A tryptophan on a strand near the target's N-terminus stands out in a binding site otherwise built from helices. The target is a RelE/ParE family toxin of a type II toxin-antitoxin system from the Telluria group, possibly one domain of it, and the binder is a 118-residue nanobody. All structures and effects on binding described here come from computer prediction, and none from laboratory measurement.

Target sequence: MVRWSLAAAKLLAQTLEHIDTQDPGTALIIMQRVQSALDLIVLHPALGTPTTRPGIRWFAIPKTGHLIEYRAGKTGITVTRWARQARRRKG

Starting nanobody: QVQLVEYGGGSVQAGGYLRLSCVASGSIRNLLSIGWYRQAPGKERELVASITLLSLTKYADSVKGRFTISRDNAKNTVYLQMNSLKPEDTAVYYCAASLRRSRSPDYWGQGTQVTVSS

Modelled complex:
Amino acid sequence: MVRWSLAAAKLLAQTLEHIDTQDPGTALIIMQRVQSALDLIVLHPALGTPTTRPGIRWFAIPKTGHLIEYRAGKTGITVTRWARQARRRKG
Amino acid sequence: QVQLVEYGGGSVQAGGYLRLSCVASGSIRNLLSIGWYRQAPGKERELVASITLLSLTKYADSVKGRFTISRDNAKNTVYLQMNSLKPEDTAVYYCAASLRRSRSPDYWGQGTQVTVSS
């Protein structure tokens, strides 16, 4: 089972709204990539990278420029954060 | 080219409950959202509840706490559990699905009548 914190759901919604105004149809693709990543994380909860906060891992969602932070529990995964990946600027 | 078929409409007394089902002809994992709209005589069609591919839900204020939307990907079905029904819930209920956020639905079912008597 996968649940989303209110904060993470709001951030995702903001991202999808922005994407739809610029690239029609891309929101569905993004959501499908997120769902595929969550399917993997449900099977392999340790797949993401540990953060400094105990029990919280992060995972970059392929081809979206975004990552999630999540906590694995007894009954499933809670997505606690949706965030843009930072890109390093070349000099 | 997704077909949506509603089931479970009918007549009940106020305070009763009904469960609507919307069965899709294809995988609901290829739809951004699926939801329920309703239209009472003389009124505009309004959103009742929707659920996204990621299972995030929305509800009209008038039904919060009484209605619950859910999805079953294996059965390609979306459900609307309607509890504590009121006469003002009387309407034709339509299943509808969207491929894009912030647009009118792309696909509509034929509708099913829900009638709530005093």

Numbering runs sequentially along each chain rather than following an antibody scheme. At the start, the nanobody's CDR1 loop lies against the target helix running from Pro24 to Asp39. CDR2 reaches from that helix to the tryptophan, Trp4, while CDR3 meets the stretch from Ala13 to Gly25. Each design is compared with its parent, the best design up to that point.

## Design 1: Arg100→Tyr

The binder's Arg100, in CDR3, rests against target Pro24 and Gly25. With tyrosine in its place, engagement with the target likely fades sharply. The model finds no reliable arrangement for the complex, so there are no new contacts to read. A rigid ring may fit this spot less easily than arginine's flexible, polar side chain.

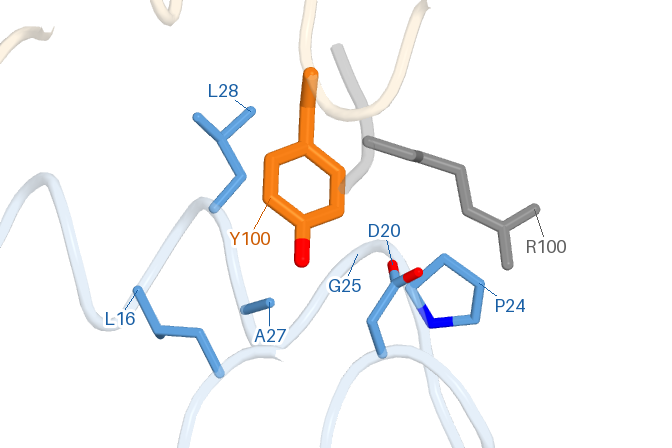
Arg100→Tyr near target Asp20, Pro24 and Gly25, with the old side chain gray, the new one orange and target residues blue. Each close-up shows one of several predicted models, with close polar atoms joined by dashes; a bond that most other predictions lack is treated as absent in the text.

## Design 2: Arg100→Leu

The same arginine, beside target Pro24 and Gly25, now becomes leucine. The prediction places this design far below the parent, again without a dependable binding mode. Leucine has no ring, so aromatic shape cannot be the whole problem; the position may dislike sizeable hydrophobic groups generally.

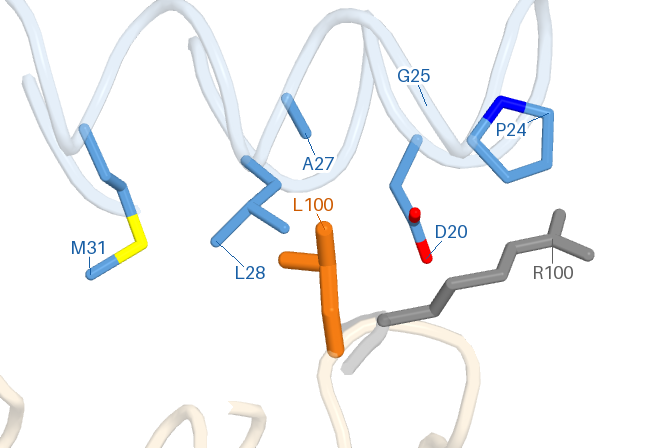
Arg100→Leu beside target Pro24, Gly25 and Leu28.

## Design 3: Leu31→Tyr

The binder's Leu31, in CDR1, only grazes target Leu28. With Leu31→Tyr applied, predicted binding is about maintained, and the parent is kept. Tyrosine makes the same glancing contact, while the binder's Asn30 loses its hydrogen bond to target Gln32. Position 31 seems too peripheral for a larger side chain to add much.

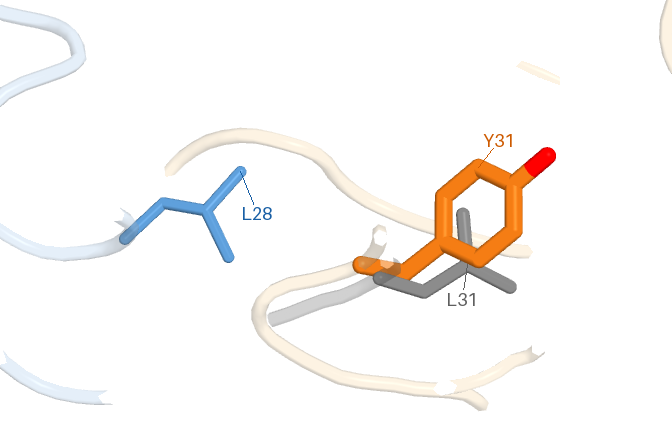
Leu31→Tyr next to target Leu28.

## Design 4: Leu56→Gly and Arg100→Tyr

The binder's Leu56, in CDR2, sits against target Trp4 and Ala9, and Arg100 against Pro24 and Gly25. The computed outcome of mutating both is a large loss, with no trustworthy placement on the target. Glycine removes a hydrophobic side chain, but Arg100→Tyr alone already does great damage, so this design says little about position 56.

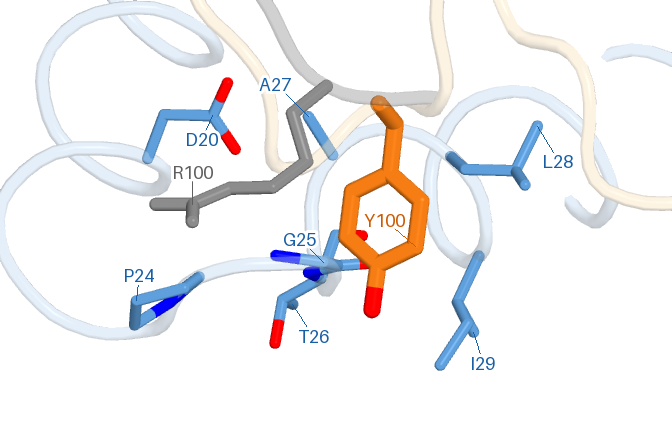
Arg100→Tyr, overlaid on the parent's pose, near target Pro24 and Gly25.

## Design 5: Leu53→Asn

Consider the binder's Leu53, in CDR2, which lies on target Met31 and Gln32. Changing it to asparagine lowers predicted affinity greatly and leaves the docking uncertain. The two side chains are similar in size, which points to polarity: an amide is probably a poor cover for methionine's oily side chain.

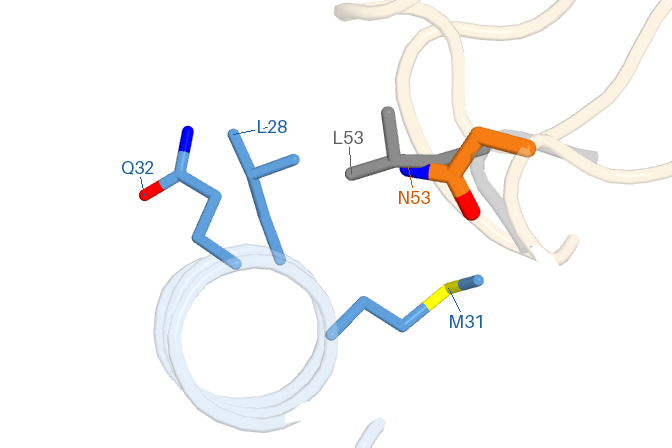
Leu53→Asn beside target Leu28, Met31 and Gln32.

## Design 6: Arg29→Thr

In CDR1, the binder's Arg29 forms a salt bridge with target Asp39 and a backbone hydrogen bond to Gln32. The threonine variant's engagement likely remains steady, and the parent stays. The salt bridge disappears while the backbone bond survives. Exposed charge pairs often contribute little because water competes for both partners, which may be the case here.

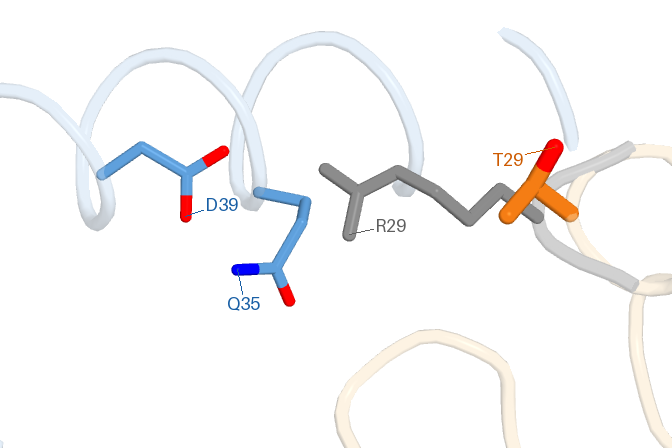
Arg29→Thr near target Gln35 and Asp39.

## Design 7: Leu56→Pro

Here the binder's Leu56, which contacts target Trp4 and Ala9, is mutated on its own. The model ranks the proline design far below the parent and cannot position it with confidence. Proline has a shorter reach and constrains the backbone, so lost packing, a distorted CDR2 or both could be responsible.

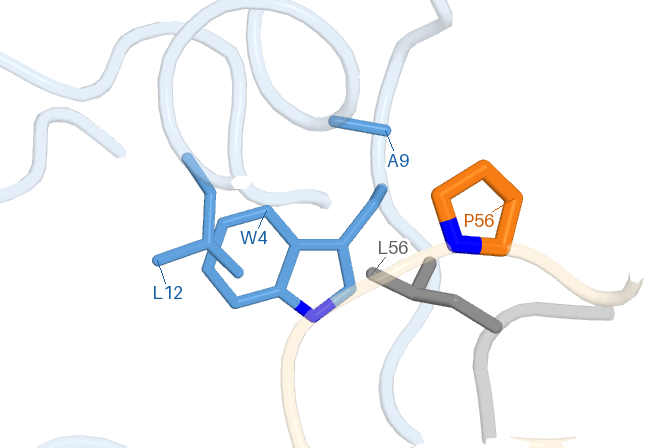
Leu56→Pro, overlaid on the parent's pose, with target Trp4, Ala9 and Leu12.

## Design 8: Leu54→Phe

The binder's Leu54, in CDR2, nestles among target Trp4, Met31, Val34 and Gln35. With phenylalanine there, binding is expected to be much reduced, and no convincing complex emerges. The side chain is still hydrophobic, so shape is the likely issue: a space that suits leucine may not admit a broad, flat ring.

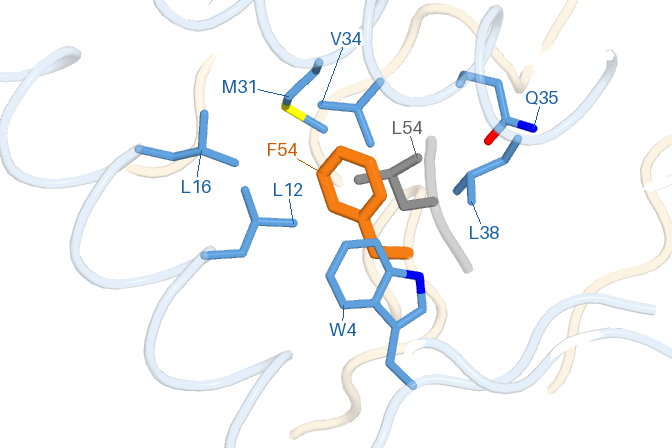
Leu54→Phe among target Trp4, Met31, Val34 and Gln35.

## Design 9: Arg29→Pro and Leu56→Ser

These mutations replace the binder's Arg29, bonded to target Gln32 and Asp39, and Leu56, lying against Trp4 and Ala9. The predicted result is a large loss of engagement, with the binding mode unresolved. Proline could disturb the CDR1 backbone that bonds to Gln32, and serine offers little to an aromatic neighbour. Their effects cannot be separated.

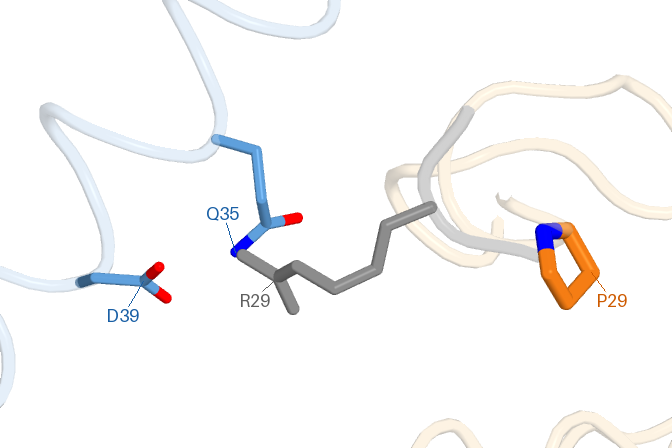
Arg29→Pro, overlaid on the parent's pose, near target Gln35 and Asp39.

## Design 10: Arg100→Ser

Take the binder's Arg100 again, with its contacts to target Pro24 and Gly25. Serine neither raises nor lowers modelled affinity appreciably, so the parent is retained. It gives up those contacts and forms a hydrogen bond to target Asp20. Neither length nor positive charge seems essential here; what arginine and serine share is polarity.

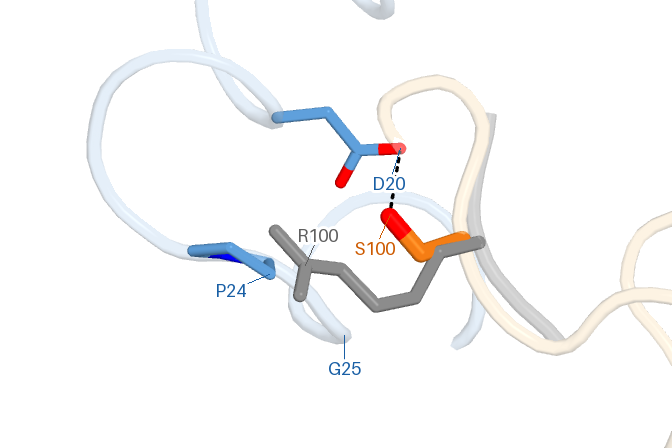
Arg100→Ser with target Asp20, Pro24 and Gly25.

## Design 11: Leu54→Asp

Aspartate replaces the binder's Leu54 amid target Trp4, Met31, Val34 and Gln35. This variant's engagement likely weakens, and its placement on the target is unreliable. Burying a carboxylate among mostly nonpolar groups is costly. Together with the phenylalanine result, this suggests that position 54 needs both hydrophobicity and the right size.

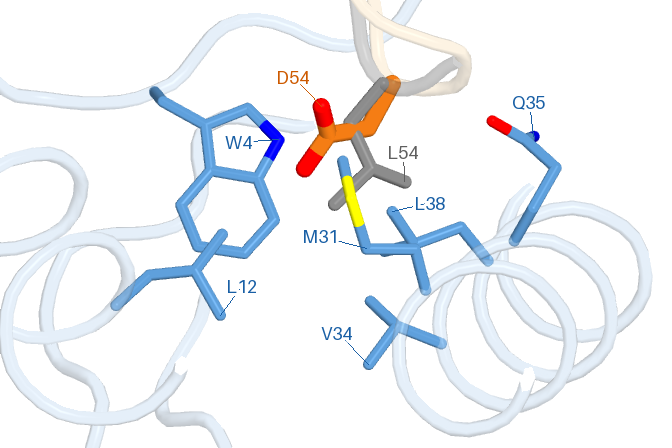
Leu54→Asp, overlaid on the parent's pose, among target Trp4, Met31, Val34 and Leu38.

## Design 12: Arg100→Trp

Tryptophan takes over from the binder's Arg100 beside target Pro24 and Gly25. The prediction puts it far beneath the parent, with no well-defined complex. Tyrosine, leucine and tryptophan all fare badly where arginine and serine are tolerated, consistent with a position that rejects hydrophobic bulk.

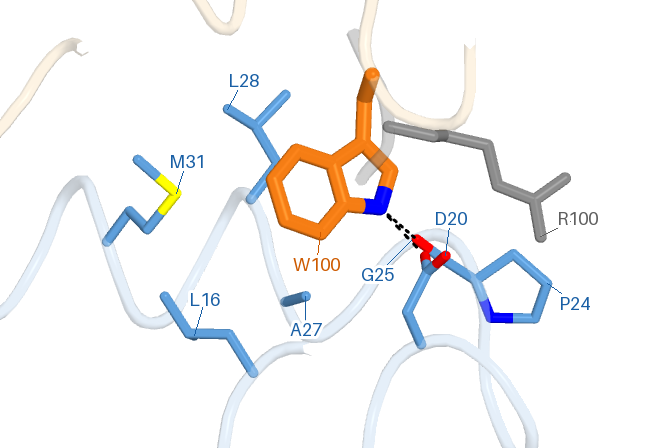
Arg100→Trp near target Asp20, Pro24, Gly25 and Leu28.

## Design 13: Leu56→Phe and Leu99→Val

The binder's Leu56 contacts target Trp4 and Ala9, while Leu99, in CDR3, just brushes Leu28. With both mutations applied, predicted binding is greatly enhanced, and this design becomes the parent.

Phe56 keeps the old contacts and reaches target Leu12, and Val99 settles against Leu28. Some packing is lost elsewhere: binder Leu32 with target Ala27, Thr52 with Met31, and Leu54 with Trp4. The ring plausibly fills the hydrophobic patch beside Trp4 more completely, but the gain belongs to the pair, since neither mutation is tested alone.

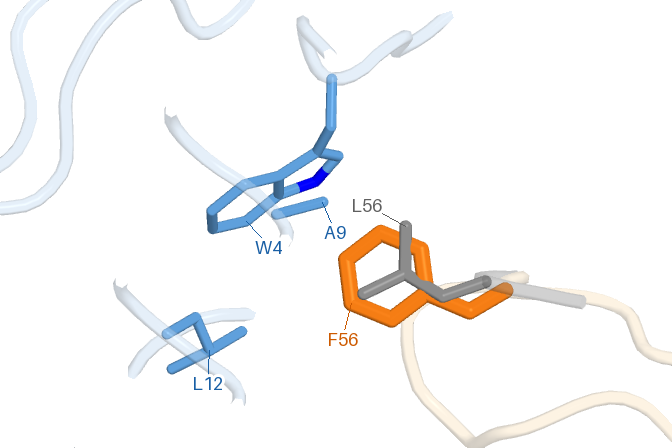
Leu56→Phe with target Trp4, Ala9 and Leu12.

## Design 14: Leu32→Phe

In the new parent, the binder's Leu32, in CDR1, lies against target Leu28 and Met31. The computed outcome of Leu32→Phe is an improvement, and the mutation is carried forward.

Phe32 keeps both contacts and adds target Leu16 and Ala27. The binder's Leu53 also picks up target Gln35, while Arg101 loses touch with Ala27. The ring appears to span a hydrophobic groove between two helices that leucine only partly fills.

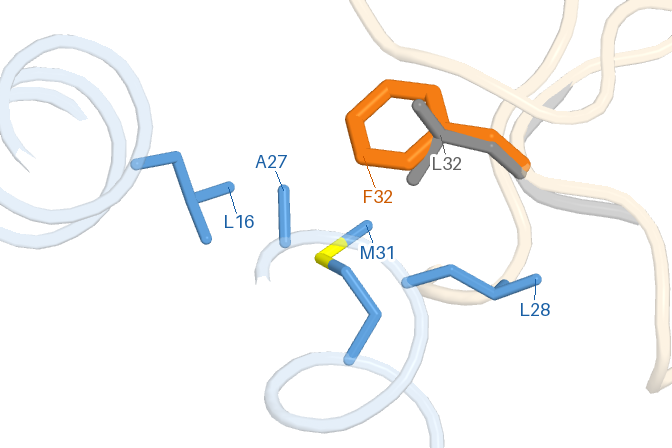
Leu32→Phe among target Leu16, Ala27, Leu28 and Met31.

## Design 15: Arg103→Gly

Consider the binder's Arg103, a CDR3 residue with no lasting contact to the target. Mutating it to glycine raises predicted affinity, giving a new parent. Glycine makes no steady contact either, but neighbouring Ser102 gains a hydrogen bond to target Asp20. The effect is presumably indirect, with a more pliable backbone letting the loop settle into place.

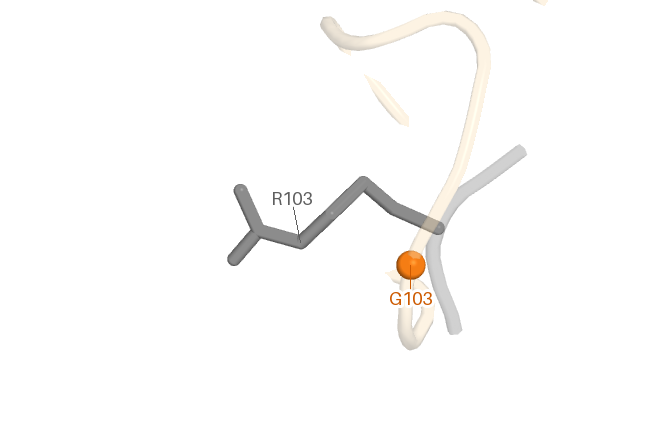
Arg103→Gly, with no target residue close enough to be drawn.

## Design 16: Phe56→Leu and Ser102→Arg

The binder's Phe56 covers target Trp4, Ala9 and Leu12, and Ser102 hydrogen-bonds to Asp20. With both mutated, engagement likely declines, so the parent stands.

Leu56 no longer reaches target Leu12, although the binder's Leu54 regains Trp4. Arg102 trades the Asp20 bond for a salt bridge with target Glu17, and Arg101 pairs with Glu17 too. These additions apparently fail to repay what is lost, though the blame cannot be assigned to either mutation.

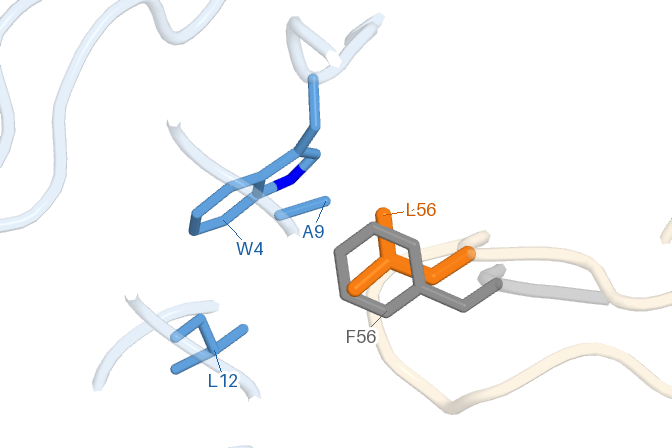
Phe56→Leu beside target Trp4, Ala9 and Leu12.

## Design 17: Phe32→Leu

This mutation returns the binder's Phe32, which touches target Leu16, Ala27, Leu28 and Met31, to leucine. The model places the design far below the parent. Leucine keeps the other contacts but falls short of Leu16, and the binder's Arg101 regains target Ala27. With this position now changed in both directions, reaching across to Leu16 looks like the ring's main contribution.

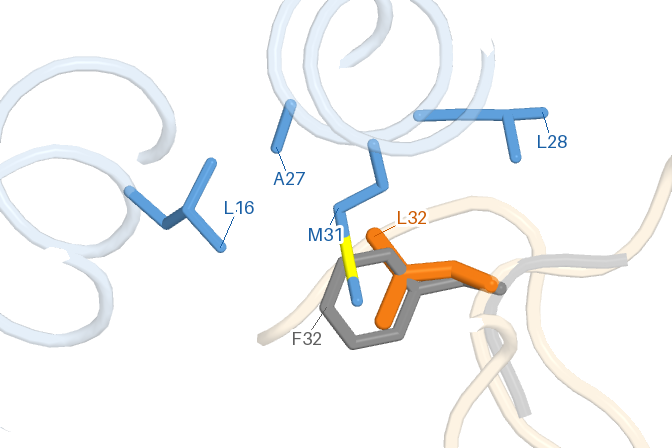
Phe32→Leu among target Leu16, Ala27, Leu28 and Met31.

## Design 18: Arg101→Glu

The binder's Arg101, in CDR3, lies along target Leu16, Glu17 and Asp20 and forms a salt bridge with Asp20. With glutamate substituted, binding is expected to be greatly reduced. Glu101 touches the same residues and even hydrogen-bonds to the backbone of Glu17, but it puts a negative charge close to Asp20. Since the packing partners are unchanged, turning attraction into repulsion is the likely cause.

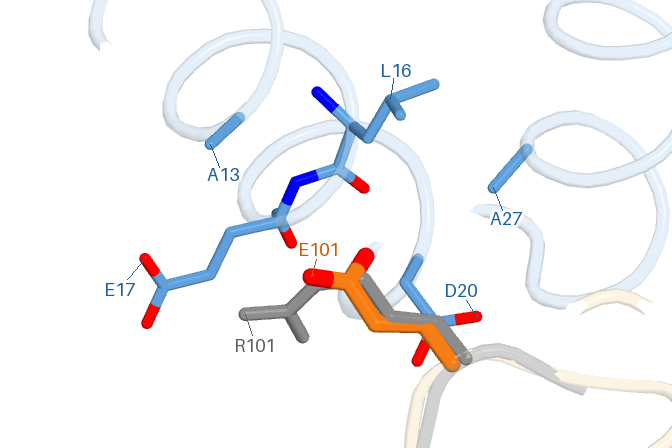
Arg101→Glu beside target Leu16, Glu17 and Asp20.

## The final design

The best overall is design 15, carrying Leu32→Phe, Leu56→Phe, Leu99→Val and Arg103→Gly. It is predicted to bind far better than the starting nanobody, with a confidently modelled interface.

Final sequence: QVQLVEYGGGSVQAGGYLRLSCVASGSIRNLFSIGWYRQAPGKERELVASITLLSFTKYADSVKGRFTISRDNAKNTVYLQMNSLKPEDTAVYYCAASVRRSGSPDYWGQGTQVTVSS

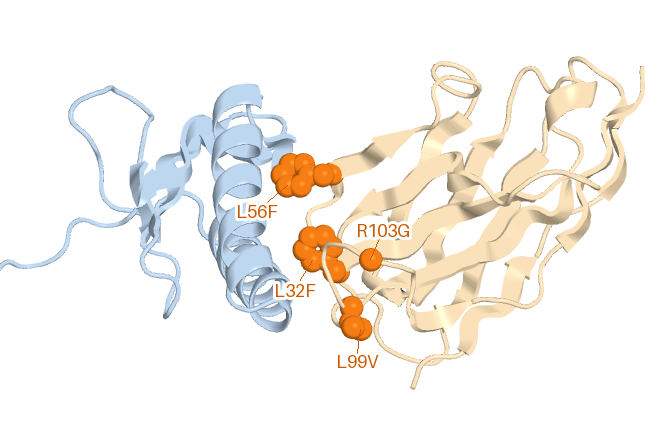
The whole final complex, with the target pale blue, the binder pale orange and the side chains that differ from the start as orange spheres.

## What this target wants

The predictions favor a hydrophobic core fitted position by position. Phenylalanine at binder position 32 spans target Leu16, Ala27, Leu28 and Met31. Phenylalanine at 56 covers target Trp4, Ala9 and Leu12, although its benefit is seen only alongside Val99. The binder's Leu53 and Leu54, packed around target Met31, are best left as leucines.

At the acidic edge, the predictions favor the binder's Arg101 paired with target Asp20, Ser102 hydrogen-bonding to the same residue, and a glycine at 103. Binder position 100 accepts arginine or serine. The CDR1 rim is more forgiving, tolerating tyrosine at 31 and threonine at 29, so the salt bridge to target Asp39 appears dispensable.

In the binder, the predictions argue against hydrophobic bulk at 100, a polar side chain at 53, a ring or negative charge at 54, proline at 56, shrinking 32 back to leucine, and an acidic residue at 101.